Designing an antibody against a Paenibacillus glyoxalase-family protein

The target is a glyoxalase/fosfomycin resistance/dioxygenase domain-containing protein from Paenibacillus.

Target sequence: MEQANSILDSIPASRETAKIKGVMVVEIPVADMRQAVEFYVGQLGFYIDLEKNPPSKWGTDTEMFVKPAAGIHLMLQQTDGKERLGFSLKGEPRPFLVLEIEEPAQVVWSRLRENGVKVGELEDRGGCGIGFPVWDVDGNVLRLHYQPR

Starting antibody Fv, with heavy chain (HC) and light chain (LC) each numbered sequentially: VH: DVQLQESGPSLVKPSQTLSLTCSVTGDSITSYSWSWIRKFPGNRLEYMGYVNRRENIAYNPSLKSRISITRDTSKNQYYLDLNSVTTEDTATYYCANMRLDYWGQGTLVTVSA VL: DIVLTQSPATLSVTPGNSVSLSCRASQSAIGLLHWYQQKSHESPRLLIKYATDLVSGIPSRFRGRGRGTRFRLSINSVETEDFGMYFCQQESTDTTTFGGGTKLEIK

In silico complex, binder last:
Amino acid sequence: MEQANSILDSIPASRETAKIKGVMVVEIPVADMRQAVEFYVGQLGFYIDLEKNPPSKWGTDTEMFVKPAAGIHLMLQQTDGKERLGFSLKGEPRPFLVLEIEEPAQVVWSRLRENGVKVGELEDRGGCGIGFPVWDVDGNVLRLHYQPR
Amino acid sequence: DVQLQESGPSLVKPSQTLSLTCSVTGDSITSYSWSWIRKFPGNRLEYMGYVNRRENIAYNPSLKSRISITRDTSKNQYYLDLNSVTTEDTATYYCANMRLDYWGQGTLVTVSA
Amino acid sequence: DIVLTQSPATLSVTPGNSVSLSCRASQSAIGLLHWYQQKSHESPRLLIKYATDLVSGIPSRFRGRGRGTRFRLSINSVETEDFGMYFCQQESTDTTTFGGGTKLEIK
């Protein structure tokens, strides 16, 4: 009777876990690496990891590592174009990744839309800030989110 | 720095196509996304649509099958075509960038028999 | 579609007094609301973007406030150059709309 109402009861008291240290990378399927870099680097402002992807190999890489100013790295994994990240909830696509932005969401929304990036409607989460979905070239859905101080 | 200038006919007959040109100087047309706006007699503004930097188009649904916005990067111009006009299309037409912070001077187009 | 209702339609004021213009959205705008001034025989001029952000070069006597569905443009100590039409504008991915305008005129 009570098992459905308490997540705490589903957590074993085990000491033998995988002991996760953190998230090293999130892999993102992309069909065309040049277009993907234009989006993640050119529009979202990620940086190419020059140690893993030296400029001499940029035309041939099937894996490109990009990183924000701080936080988790992304690996752009070239695919045949049939793979996408994300899921749908009540028929609406949901972002698989939420990225914190430095400027108010409205400003970033306007900039990306003018640059031809597909964006969705702004969503106000009350005291949790304002964000919006954005689609990369391959249709992967991300959320850009601005958290007030 | 960026300047916009509308040009085209000031009088158009009903059922014809209204065609306007916006000439952009001071920067490349590829640096911005571009819009058309019109102001009717009585001071009502209507956003007509845009062409963005990737040449994606969005049009006001009330105009959807009648409107076409295109650009020509070699001439640094973009265009409005509005088909099958009526007297209700009489307005001052403005070109502007998509953020609406650079505007042309506007051109009055009268639709009259 | 979002409807923007501006009030009053006309506002008469003596220079030096302060005024407030109202813009009401039929649905929440989430700050994608902008204010324009249009004087006779001129093109519209952007005054305020994102409800509250004063555009560079616009006098500080102009102030935008509001969120959600209710927005206001205030002009502190109106000057003779301020008379004209004022429009609010709202954007979304599907639509861009303008309010009907408020005419600010000398009393």

None of these binders has been made or tested; all structures and outcomes are computed.

The first trial makes HC Met98Tyr and LC Ile30Leu. Should these edits be made, recognition of the target is predicted to deteriorate sharply. Met98, in CDR-H3, lies against target Arg113 and Glu114, while Ile30, in CDR-L1, rests on target Leu122, Asp124 and Ile130. A rigid ring or a shifted branch could spoil either fit, but the variant cannot be placed reliably on the target. The starting sequence remains the working design.

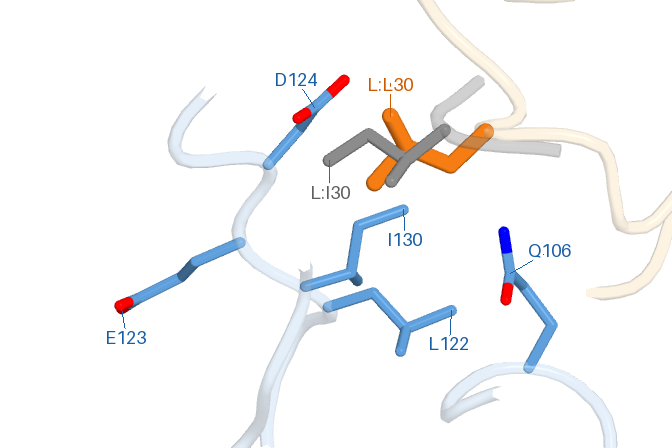
LC Ile30Leu near target Leu122, Asp124 and Ile130, with the old side chain gray, the new one orange and target residues blue. Throughout, dashed lines are the polar contacts of just the one model drawn; the discussion ignores those that don't recur across predictions.

Next come HC Tyr32Glu and HC Arg99Lys. My guess from the prediction is that they greatly weaken binding. Tyr32, in CDR-H1, only grazes target Glu114, whereas Arg99, in CDR-H3, forms a salt bridge with it. Glutamate might repel Glu114, and lysine keeps the charge but has less reach than arginine. With no trustworthy pose, these remain conjectures. Both edits are dropped.

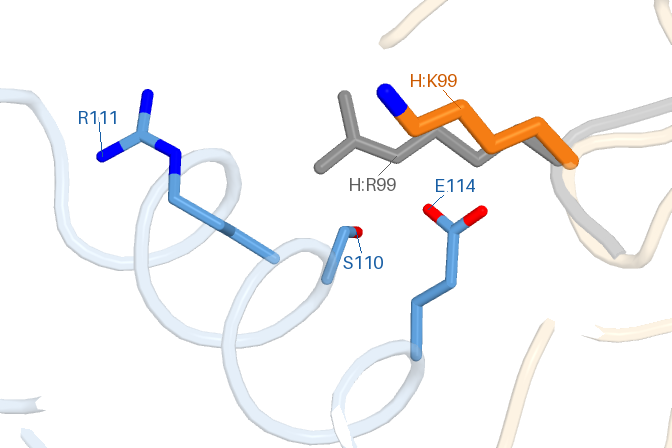
HC Arg99Lys near target Arg111 and Glu114.

It is the HC Asn52Ser, LC Leu32Met variant that is assessed here, and its predicted binding is weaker than that of the working design. In CDR-H2, the shorter serine almost loses the contact Asn52 has with target Gly116. In CDR-L1, methionine keeps leucine's partners, target Gln106, Trp109 and Leu122. Elsewhere, HC Arg54 loses its hydrogen bond to Gly116 and HC Arg99 its salt bridge, which suggests a loosened heavy chain. The pair is set aside.

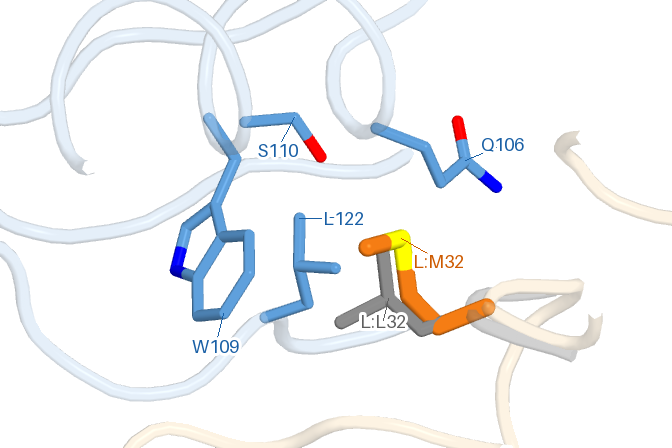
LC Leu32Met near target Gln106, Trp109 and Leu122.

Seemingly, the LC Tyr50Thr, LC Thr96Glu variant has a far lower predicted affinity than the working design. Tyr50, in CDR-L2, covers target Gln106 and Val107 and hydrogen-bonds to Ser110, all on a helix. Threonine is probably too short for that job. Thr96, in CDR-L3, has no lasting target contact, though a new charge there could still matter. The variant's pose is uncertain, and neither edit is kept.

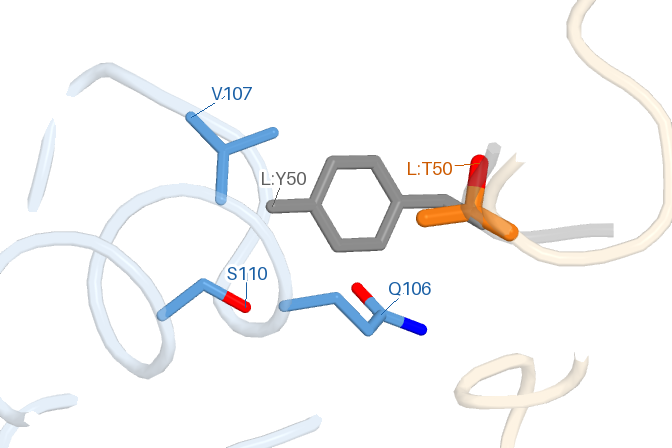
LC Tyr50Thr near target Gln106, Val107 and Ser110.

Should HC Ser33Gly and HC Arg53Lys be made, recognition is expected to improve greatly. Ser33, in CDR-H1, hydrogen-bonds to the backbone of target Glu114; glycine bonds to that residue through its own backbone instead. Lys53, in CDR-H2, keeps arginine's hydrogen bond to target Asn115 and adds packing and a backbone-to-backbone bond with Glu114. HC Tyr50 and Asn52 now also engage target Arg113. Trimming side chains plausibly lets these loops settle closer to the helix end, although the credit cannot be divided. Both edits enter the working design.

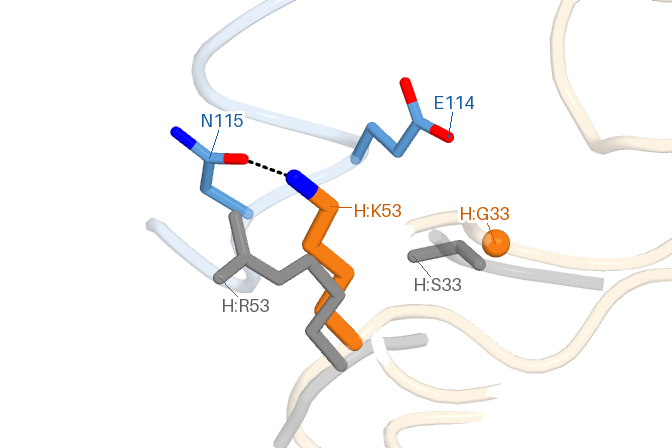
HC Ser33Gly and HC Arg53Lys near target Glu114 and Asn115.

The next edits, both in CDR-L3, are LC Glu91Asn and LC Ser92Phe. My guess from the model is that they weaken binding severely. Glu91 lies on target Trp109 and forms a salt bridge with Arg113, to which the Ser92 backbone also bonds. Neutral asparagine and bulky phenylalanine retain only glancing contacts. LC Asp94 picks up a salt bridge with Arg113, apparently too little compensation. The working design stands.

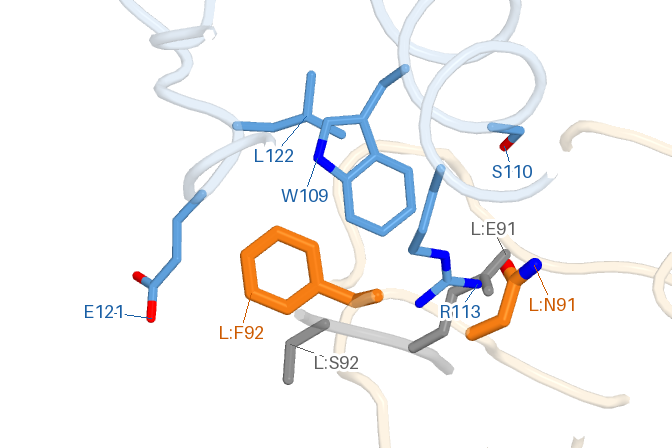
LC Glu91Asn and LC Ser92Phe near target Trp109 and Arg113.

The variant assessed next carries HC Arg54Ala and LC Thr93Val, and its computed binding is stronger than that of the working design. In CDR-H2, alanine gives up arginine's salt bridge with target Glu38, so that bridge appears dispensable. In CDR-L3, valine replaces threonine's hydroxyl with a methyl. It loses the side-chain bond to target Glu121 and contact with Val119, but still packs against Trp109, Gly120 and Glu121. Its backbone now bonds to Arg113 as well as Glu121. A nonpolar group may suit the neighboring tryptophan, though either edit could drive the gain. Both are carried forward.

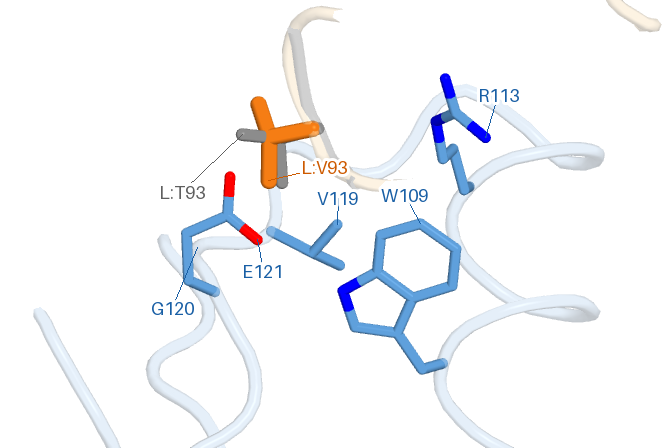
LC Thr93Val near target Trp109, Arg113, Gly120 and Glu121.

With HC Gly33Pro and LC Leu32Ser, predicted affinity seems far lower than that of the working design. Proline has no backbone NH, and although it touches target Glu114, glycine's hydrogen bond is gone. Serine abandons leucine's contacts with target Gln106, Trp109 and Leu122, probably leaving a hydrophobic patch unfilled. Both edits are discarded.

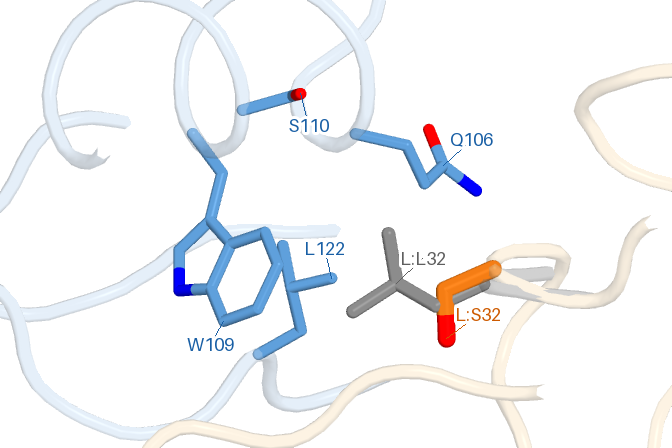
LC Leu32Ser near target Gln106, Trp109 and Leu122.

Should HC Tyr50Gln and LC Tyr50Phe be made, recognition is predicted to deteriorate. The CDR-H2 tyrosine lies against target Arg113, a favorable pairing of aromatic ring and cation, and glutamine hardly reaches it. On the LC, phenylalanine still covers target Gln106 and Val107 but lacks the hydroxyl to bond with Ser110. Either loss could matter, and both tyrosines stay.

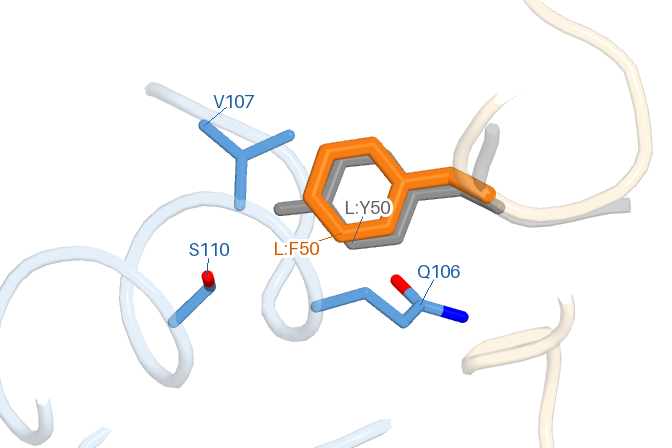
LC Tyr50Phe near target Gln106, Val107 and Ser110.

For HC Tyr50Arg with HC Asn52Gln, my guess from the computation is much weaker binding. Glutamine preserves asparagine's hydrogen bond to the backbone of target Arg113 but loses the packing against Glu114. Arginine replaces the ring beside Arg113 with a like charge, so repulsion is a reasonable suspect. The pair is not retained.

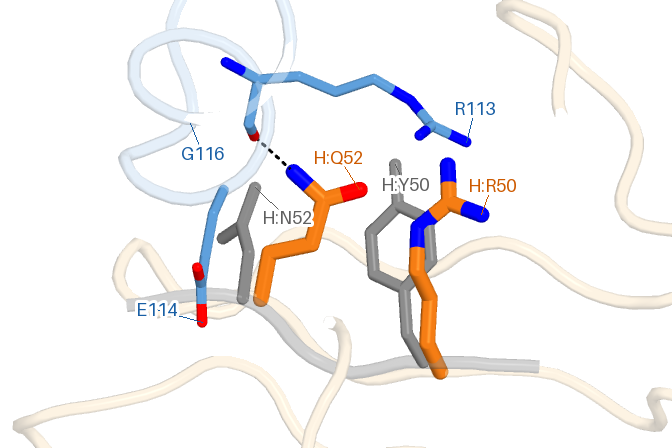
HC Tyr50Arg and HC Asn52Gln near target Arg113 and Glu114.

Now the HC Asn56His, LC Ser92Val variant is assessed, and its modelled binding is far weaker than that of the working design. Histidine, in CDR-H2, packs against target Gly116, which asparagine only brushes. However, LC positions 92 and 93 both lose their backbone bonds to target Arg113, and LC Ile30 leaves target Glu123 and Ile130. Despite new bonds from LC Glu91 and Asp94, branched valine may distort CDR-L3. Neither edit stays.

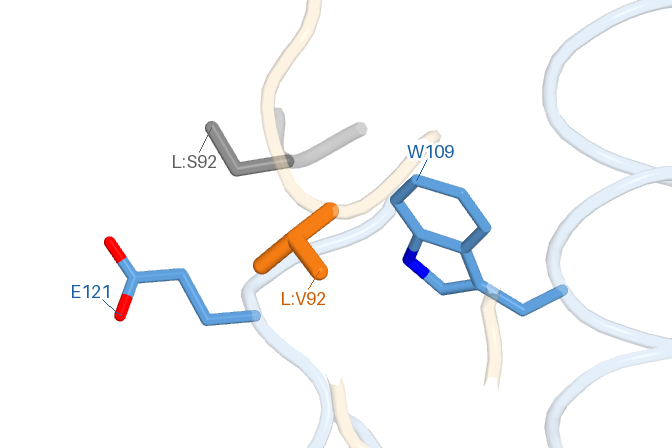
LC Ser92Val near target Trp109 and Glu121.

Seemingly, HC Arg99Trp with LC Val93Glu gives a much lower predicted affinity. Tryptophan contacts target Ser110 and removes a like charge near Arg111, but trades the Glu114 salt bridge for a hydrogen bond. Glutamate loses valine's contacts with target Trp109, Gly120 and Arg113 and puts a negative charge beside Glu121. Both changes plausibly worsen charge matching, and the working design is unchanged.

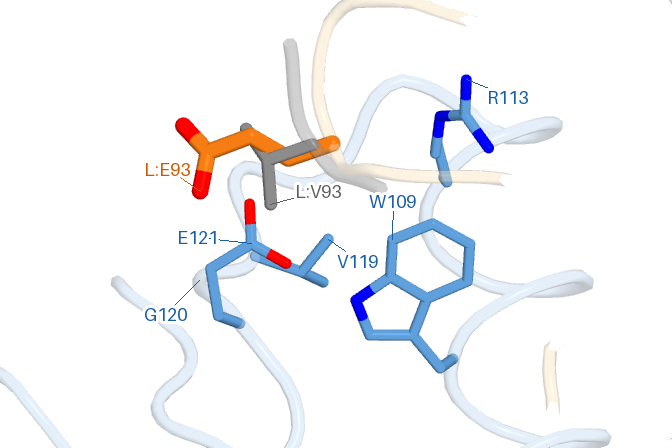
LC Val93Glu near target Trp109, Arg113 and Glu121.

Should LC Gly31Asn and LC Ser92Ala be made, recognition is expected to fall steeply. In CDR-L1, asparagine gains a hydrogen bond to target Gln106, which glycine scarcely touches, but neighboring Ile30 loses its own backbone bond there and its hold on target Glu123 and Ile130. Even small alanine loses the position 92 bond to target Arg113, so bulk alone cannot explain that recurring loss; serine's hydroxyl may help shape the loop. The edits are dropped.

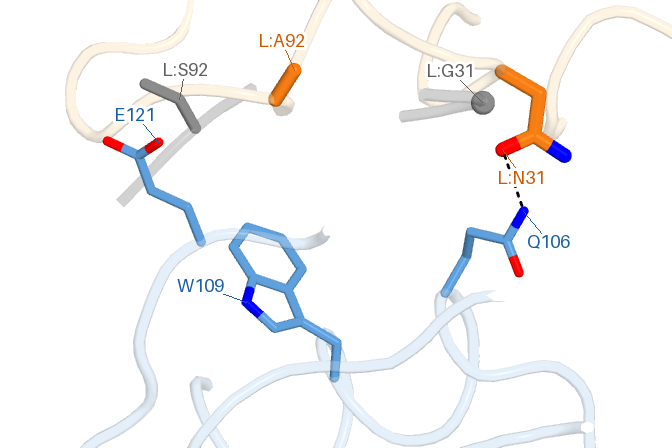
LC Gly31Asn and LC Ser92Ala near target Gln106 and Trp109.

As for HC Ala54Asn with LC Tyr50Asn, my guess from the prediction is that binding weakens greatly. At HC position 54, asparagine, like alanine, only skims target Asn115 and Gly116. At LC position 50, it forfeits the hydrogen bond to target Ser110 and most contact with Gln106 and Val107, which seems the likelier cause. Neither edit is adopted.

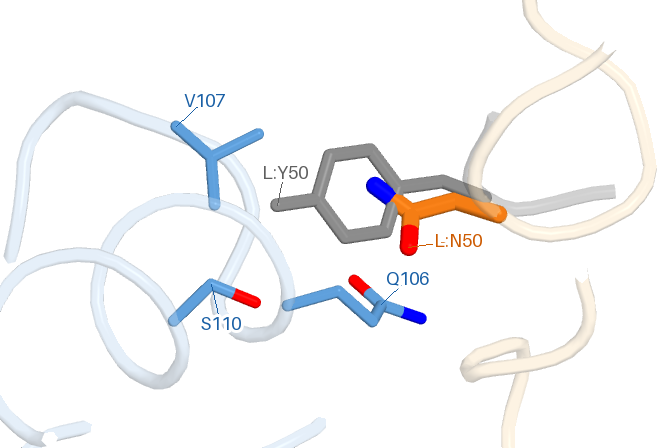
LC Tyr50Asn near target Gln106, Val107 and Ser110.

The best design carries HC Ser33Gly, Arg53Lys and Arg54Ala with LC Thr93Val, and is predicted to bind far better than the start, in a confidently modelled pose.

Final sequence: VH: DVQLQESGPSLVKPSQTLSLTCSVTGDSITSYGWSWIRKFPGNRLEYMGYVNKAENIAYNPSLKSRISITRDTSKNQYYLDLNSVTTEDTATYYCANMRLDYWGQGTLVTVSA VL: DIVLTQSPATLSVTPGNSVSLSCRASQSAIGLLHWYQQKSHESPRLLIKYATDLVSGIPSRFRGRGRGTRFRLSINSVETEDFGMYFCQQESVDTTTFGGGTKLEIK

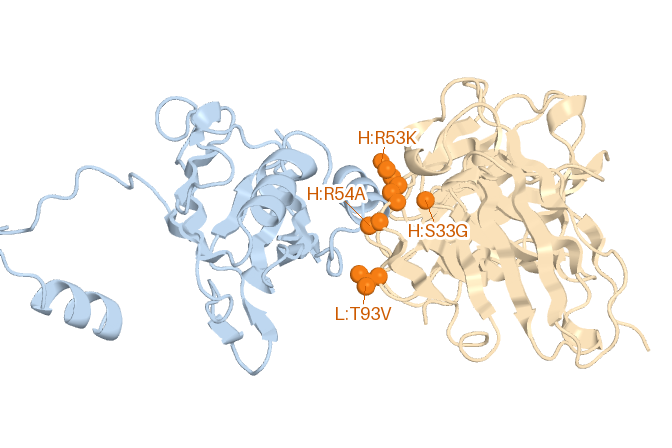
The final complex, with the target pale blue, the binder pale orange and side chains that differ from the start as orange spheres.

The predictions favor a binder that grips the target helix from Gln106 to Asn115 and the stretch beyond it, although paired edits make each preference an inference. Around target Arg113, they favor an aromatic HC Tyr50, an acidic LC Glu91, and the backbone bonds involving HC Asn52 and LC Ser92. At target Glu114 and Asn115, they favor tiny HC Gly33, the positive HC Lys53 and Arg99, and flexible HC Met98, with alanine sufficient at HC position 54. Target Trp109, Leu122 and Ile130 suit the aliphatic LC Ile30, Leu32 and Val93, while Gln106, Val107 and Ser110 suit the ring and hydroxyl of LC Tyr50. The predictions disfavor like charges beside target Arg113 or Glu121, small polar replacements for LC Leu32 or Tyr50, and edits that gain a local contact while disturbing the loops' backbone bonds.